Side-chain preferences of a minibinder modelled against the flavoprotein WrbA

A methionine near the end of a helix, with small alanine and glycine residues close by, formed the most distinctive feature of the site examined on the bacterial flavoprotein WrbA. Hydrophobic loop residues lay to one side of it, and a group of acidic residues and arginines to the other.

The target sequence was: MSPAKTLLIVYHSQSGNTERLARCVAEGASEAEGVSVRCLRAFDAGVDDLARCDGLLLGTPENFGTMSGALKDFFDRTFYPLEGQLTGLPYAVFVSAGNDGTNAVREIGRIANGYGWREVAPACIARGEVTETHLGECRDLGRAMAEGLAMGVF

The starting design, a minibinder of 93 residues, was: MRPLPSREALERVFRRYFPDPEIARYLGRRLERELAREAAGGDEAALEEALERFFRIFALPFARYLEGYLPPEERPPALQRVFEDVADRVFGR

Predicted structure:
């Protein structure tokens, strides 16, 4: 039977840390029933992917106090083609950072407000070396997002 | 060791809190799978951990659902009652 909902994960990774988080997000999300999980690097994701998803997870390193250029490029390419069409889309964020990560989350949130998206879970921020605790939290985030979509409560 | 509750028994507990029968059925099925995964080891502590993880994962979906049914002050006690009733059914307490 085809899945009824699609969860899109869009991420960028420089050193591999955010990719490790994204793999765990996707792994956790895949435990839900009735949800198709698509995990794409930001440069590979576009208007069609975003337009067809029912929920969104955004992953980025925080480098130089902000989100990756690749994730910003994804927003630059998708905002105007889809302006006004994604109001209410549930989303959440995961970030790999040296010692903070909160500014990347804040800046993503400002852009998300422009689309009208709704943040449905607190951001997961992995500070410093990526640990099994961070990976577990990302796995839980992915599953919580997917289960909420499957239940139809987001 | 007490046998695990059936999917239908778990669904009946969830129906007390989730009027939409499709949601209660979904939750019963999902919890049954979590418990069965851990029951192969026969360890009650593992079952308790699985139950706690289930409710941690579903905390946000539950909260969002209850916004349509309960005033804010009733939501935290209702979530606790769901957990307690399910735990009672699983462990026979």

All structures and binding outcomes described here were predicted by computer, and none was measured. In each round a script made one or more edits to the best design so far, termed the parent.

The starting binder met the target mainly through its second and third helices. Its Tyr26, Leu27, Phe58, Pro61 and Phe62 gathered around target Met151, while its Ile57 and Leu60 rested on target Ala144 and Ala121, respectively. Salt bridges joined binder Arg29, Arg30 and Arg56 to acidic target residues, and binder Glu34 to target Arg143.

The first round made Phe62Tyr in the third helix, and the variant came out far behind in the prediction. Phe62 had lain against target Met151, but with tyrosine the binder could not be placed with confidence. The added hydroxyl may have been costly to bury in nonpolar surroundings, although no reliable structure was available to confirm this.

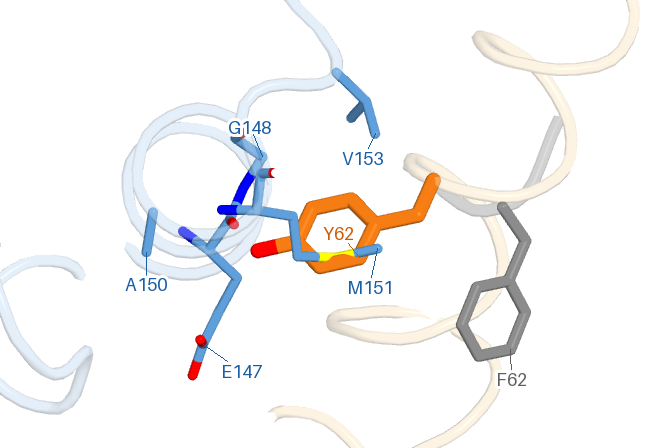
Phe62Tyr is overlaid on the parent's pose near target Glu147, Met151 and Val153, with the old side chain in gray, the new one in orange and target residues in blue. Each close-up shows one of several predicted models, with close polar atoms joined by dashes; the text follows the consensus of the predictions, so the two can differ.

Round two combined Arg30His, Leu60Met and Arg64Lys, and the modelled interaction became weaker. From the second helix, Arg30 had formed salt bridges with target Glu33 and Glu147 and a hydrogen bond to the backbone of target Glu31. The shorter, largely neutral histidine kept only the packing against Glu33. On the third helix, Met60 merely grazed target Val120 and Ala121, while Lys64 still reached target Val153 and Phe154. Loss of the Arg30 network was a plausible cause, but the edits were not separated.

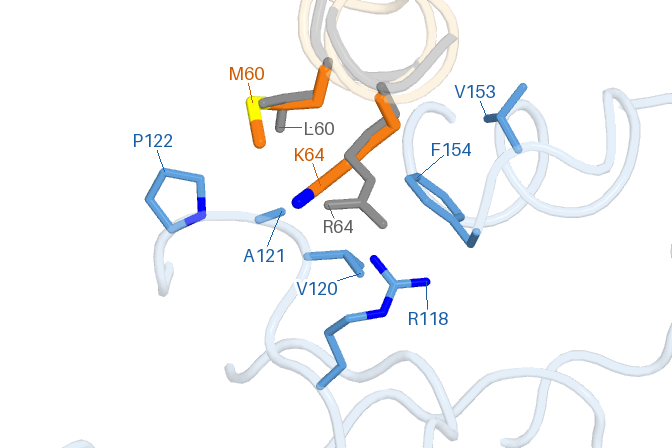
Arg64Lys and Leu60Met are shown with target Arg118, Val120, Ala121, Val153 and Phe154.

In round three, Arg30Leu with Phe58Gln was expected to hurt binding greatly. Leu30 touched target Arg143 and made none of the arginine's polar bonds, while position 58, on the third helix, left target Glu147 and Met151 for Asp140. The whole binder shifted, breaking the hydrogen bond from its Tyr26 to target Glu147 and the salt bridge from its Arg29 to target Glu33. Removing a charged and a hydrophobic contact together probably left too little to hold the original arrangement.

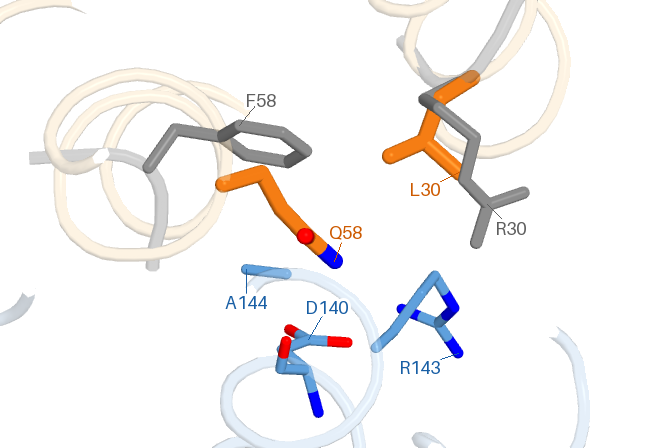
Arg30Leu and Phe58Gln appear beside target Asp140, Arg143 and Ala144, with the parent overlaid on the new pose.

Round four introduced Leu60Ile, which came out ahead in the prediction. Leucine had contacted only target Ala121, whereas isoleucine also reached target Ala144 and Phe154. Branching nearer the backbone apparently suited this hydrophobic patch. Elsewhere, binder Arg33 and Arg53 gained salt bridges to target Glu33 and Glu31, respectively, and binder Arg64 lost contact with target Val153. The variant became the parent.

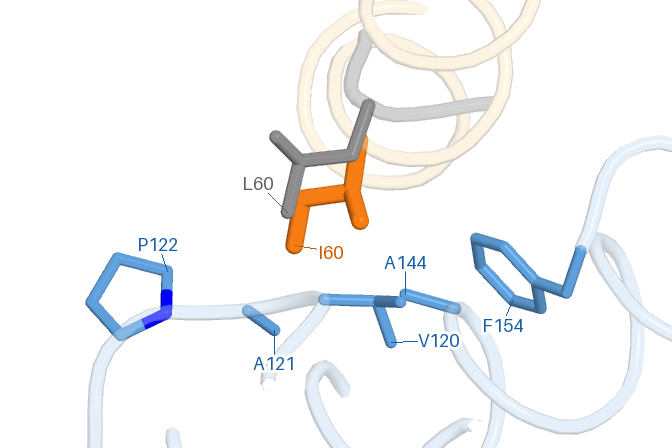
Leu60Ile is shown among target Val120, Ala121, Pro122, Ala144 and Phe154.

With Glu22Tyr and Ile57Arg in round five, the modelled interaction grew much weaker. Glu22, on the second helix, had made no lasting target contact, but Ile57 had sat against target Asp140, Arg143 and Ala144. The variant had no dependable placement. A long, positive side chain beside Arg143 seemed the likelier cause, though the tyrosine could not be excluded.

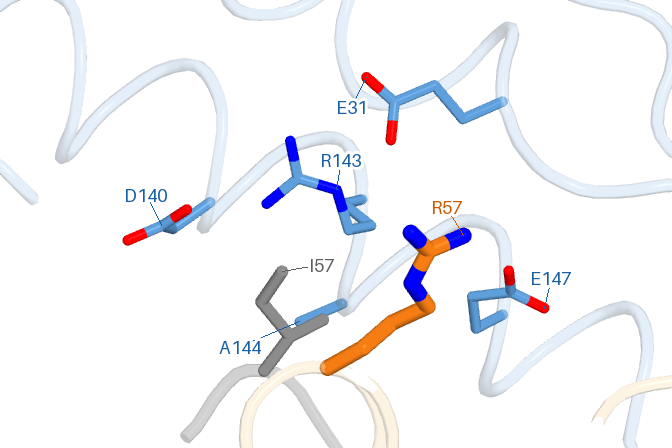
Ile57Arg is shown with target Glu31, Asp140, Arg143, Ala144 and Glu147.

Ala9Ser, Ile60Arg and Leu70Ala, made together in round six, fell far behind the parent in the prediction. Binder positions 9, in the first helix, and 70, in a loop, did not engage the target before or after. Arg60 touched target Pro122 in place of Ala121, Ala144 and Phe154, and binder Arg53 lost its bridge to target Glu31. This suggested that the hydrophobic patch accommodated a charge poorly, although the other edits might have affected the fold.

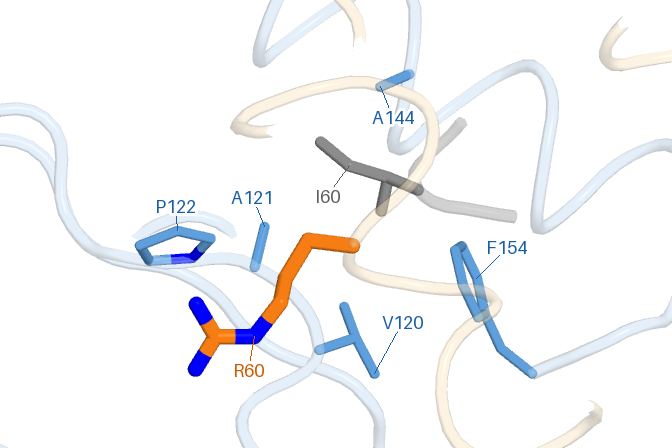
Ile60Arg is drawn beside target Ala121, Pro122, Ala144 and Phe154.

Round seven tested Ile57Thr alone, an edit expected to hurt considerably. Threonine stayed on target Arg143 but exchanged Asp140 and Ala144 for Glu147, and binder Arg30 lost its bonds to target Glu31 and Glu33. Threonine retains isoleucine's branching but is smaller and carries a hydroxyl, so the position appeared to need more nonpolar surface than it offered.

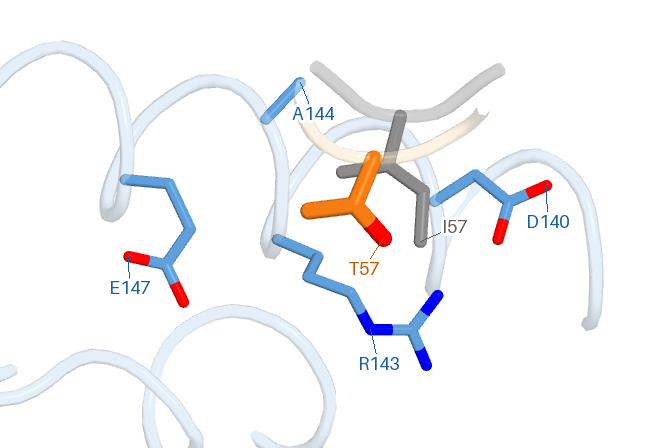
Ile57Thr is shown against target Asp140, Arg143, Ala144 and Glu147.

Glu22Ala, in round eight, left the prediction essentially unchanged. Neither side chain held a steady contact with the target, so the charge there seemed dispensable. This also fitted the view that position 57 had caused the loss in round five. The parent was retained.

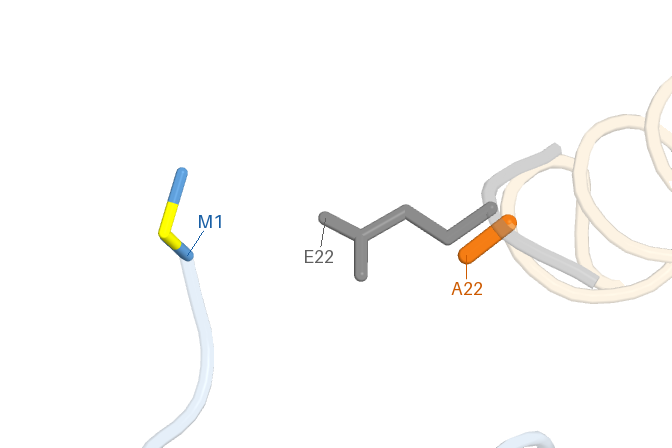
Glu22Ala is shown with target Met1.

Round nine paired Glu38Tyr with Ile57Val, and the modelled interaction became stronger. Binder position 38, in a loop, stayed out of contact, while Val57 kept isoleucine's packing on target Asp140, Arg143 and Ala144. Binder Phe62 ceased to touch target Met151. These contacts did not explain the gain, and neither edit could be credited alone. Valine is nearly the same shape as threonine, however, which pointed to polarity as the problem in round seven. Both edits were carried forward.

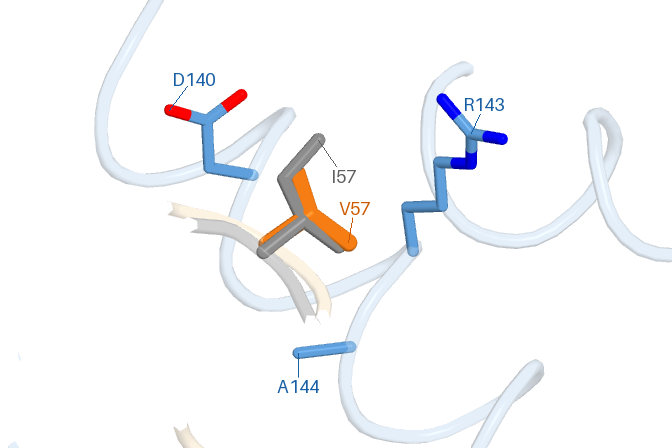
Ile57Val is drawn with target Asp140, Arg143 and Ala144.

In round ten, Ala63Gly, Pro76Ala and Gly92Arg came out about level with the new parent in the prediction. These positions, in the binder's third helix, fourth helix and terminal loop, made no persistent target contacts in either design. Binder Phe62 regained its contact with target Met151 without evident benefit, and the edits were not kept.

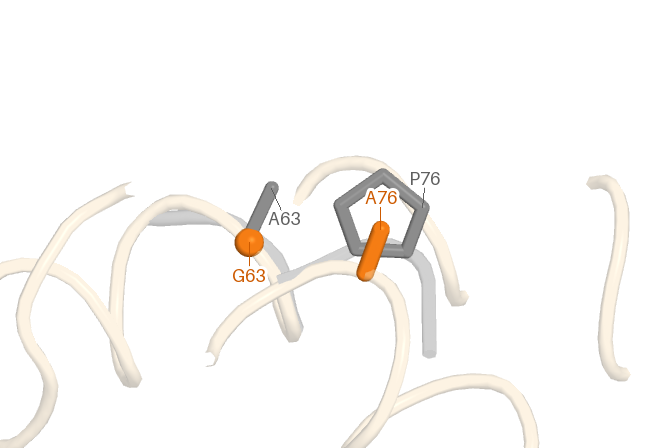
Ala63Gly and Pro76Ala are shown, with no target residue near enough to be drawn.

Leu4Phe and Phe58Met followed in round eleven and were expected neither to help nor to hurt. Position 4 lay in a binder loop that did not engage the target. Met58 still rested on target Glu147 but no longer on Met151, which binder Phe62 touched again. An aromatic ring at position 58 therefore seemed unnecessary, but the parent remained as it was.

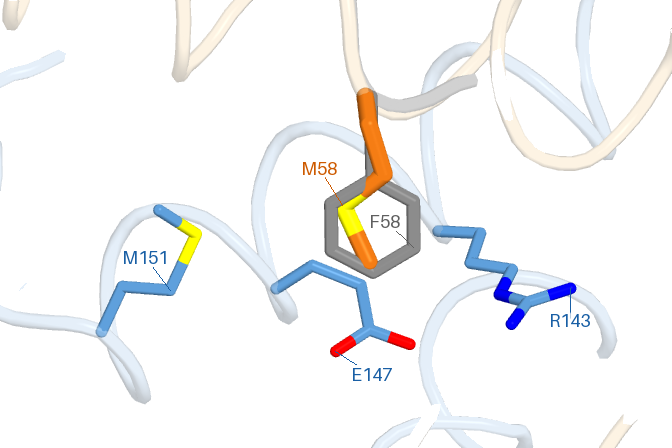
Phe58Met appears beside target Arg143, Glu147 and Met151.

Round twelve made Glu34Thr in the second helix, and the modelled interaction weakened sharply. Glu34 had formed a salt bridge with target Arg143, and without it no convincing complex emerged. Because binder Arg30 and Arg53 also lay close to that arginine, the glutamate probably offset a cluster of positive charge, which a short, neutral threonine could not do.

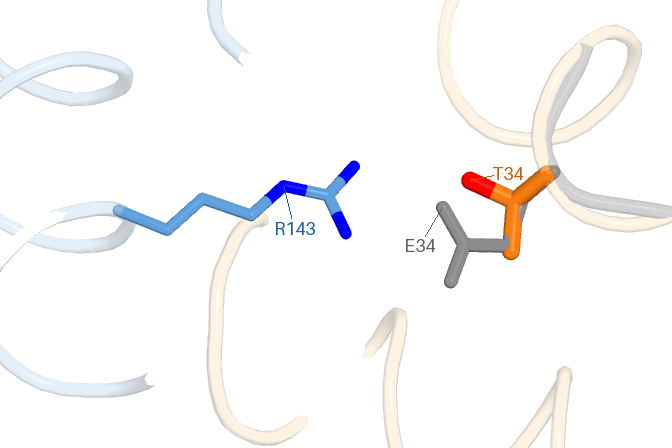
Glu34Thr is overlaid on the parent's pose next to target Arg143.

Arg53Val with Val57Ala, in round thirteen, came out far behind in the prediction. From the third helix, Arg53 had bridged to target Glu31 and Asp140, and Val57 had covered target Asp140, Arg143 and Ala144. The variant's position on the target was uncertain. Losing the salt bridges, reducing the nonpolar cover to a methyl group, or both could have been responsible.

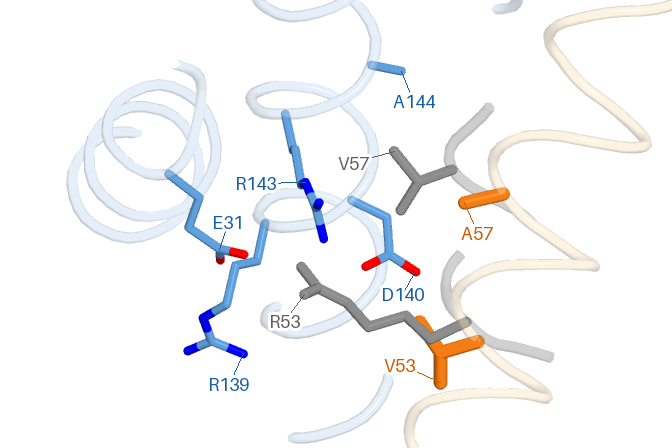
Val57Ala and Arg53Val are superimposed on the parent's pose near target Glu31, Asp140, Arg143 and Ala144.

Round fourteen brought Arg29Trp, Phe58Tyr and Glu67Arg, together expected to hurt binding severely. In the parent, binder Arg29 had paired with target Glu33, and binder Glu67, on the third helix, with target Arg118. The edits removed the first charge, reversed the second and added a hydroxyl to a ring lying on target Glu147 and Met151. Any of these might have contributed, and the variant could not be positioned reliably.

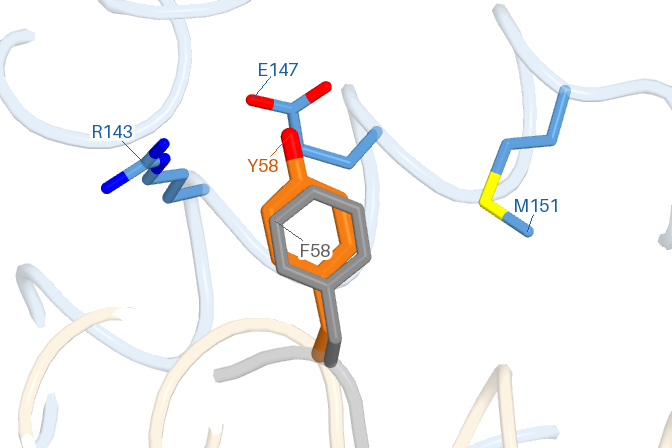
Phe58Tyr is laid over the parent's pose with target Arg143, Glu147 and Met151.

After Tyr26Trp and Arg56Asn in round fifteen, the modelled interaction was much weaker. Tryptophan preserved the packing on target Ala150 and Met151 but lost tyrosine's hydrogen bond to Glu147. On the third helix, Asn56 supplied nothing in place of the salt bridge to target Asp140. Binder Arg29 and Arg30 also lost their bridges to target Glu33, suggesting that retained packing could not compensate for the missing polar bonds.

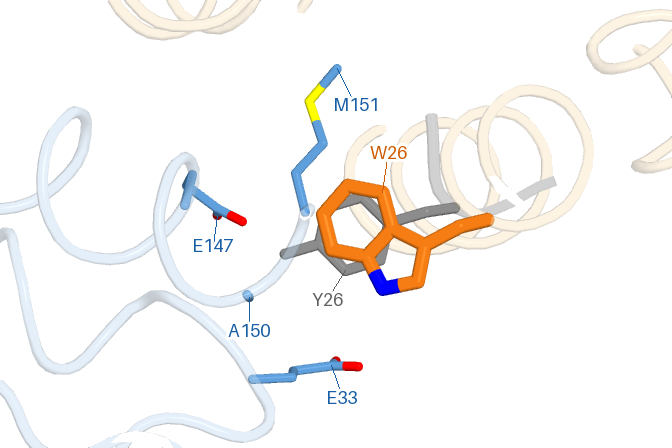
Tyr26Trp is shown with target Glu33, Glu147, Ala150 and Met151.

Round sixteen combined Arg33Ala, Phe58Met and Phe62Leu, and came out ahead in the prediction. Ala33, on the binder's second helix, gave up a salt bridge to target Glu33. Met58 kept only the contact with target Glu147, and Leu62 brushed target Met151, which the parent's Phe62 had not steadily touched. Binder Leu27 and Ile60 lost their contacts with target Met151 and Phe154, respectively. These changes, mostly losses, did not account for the gain. Phe58Met had appeared neutral in round eleven, so the other edits or the combination may have mattered. All three were kept.

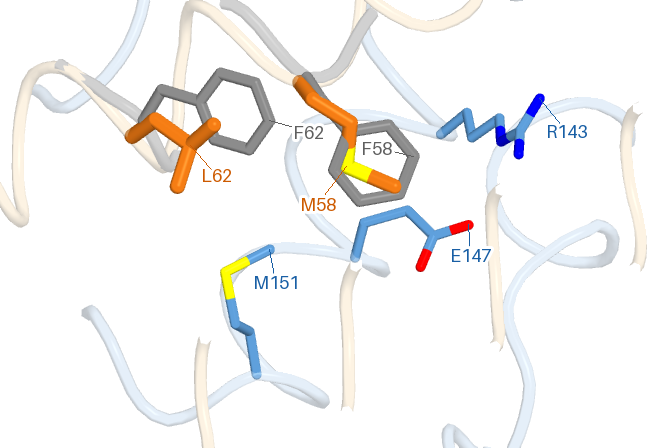
Phe58Met and Phe62Leu are drawn with target Arg143, Glu147 and Met151.

That variant was the best overall, with a confidently modelled interface and a prediction far ahead of the starting design. It carried Arg33Ala, Glu38Tyr, Ile57Val, Phe58Met, Leu60Ile and Phe62Leu.

Its sequence was: MRPLPSREALERVFRRYFPDPEIARYLGRRLEAELARYAAGGDEAALEEALERFFRVMAIPLARYLEGYLPPEERPPALQRVFEDVADRVFGR

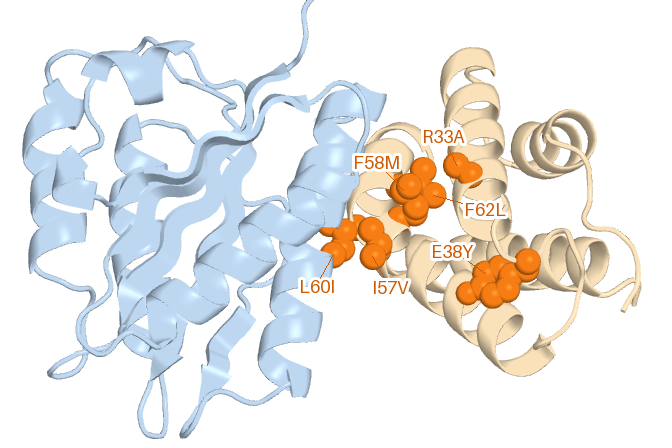
The final complex is shown with the target in pale blue, the binder in pale orange and the side chains that differ from the start as orange spheres.

Taken together, the predictions favored compact, branched, nonpolar side chains on the binder's third helix: valine or isoleucine at 57 against target Asp140, Arg143 and Ala144, and isoleucine at 60 over target Ala121 and Ala144. Binder Ile23, Tyr26 and Pro61 covered target Met151, while binder Arg64 and Tyr65 extended the packing to target Val120, Val153 and Phe154. Binder position 58 accepted phenylalanine or methionine, and position 62 phenylalanine or leucine.

Around this core, the predictions favored complementary polar groups: the binder's Tyr26 hydroxyl for target Glu147, its arginines at 29, 30, 53 and 56 for the target's acidic residues, and its glutamates at 34 and 67 for target Arg143 and Arg118. Single edits gave the clearest warnings, against a hydroxyl at binder position 57 or 62 and against removing the acid at 34. Combined edits argued more tentatively against arginine at 57 or 60, alanine at 57, polar groups at 58, and giving up the other polar pairings just described.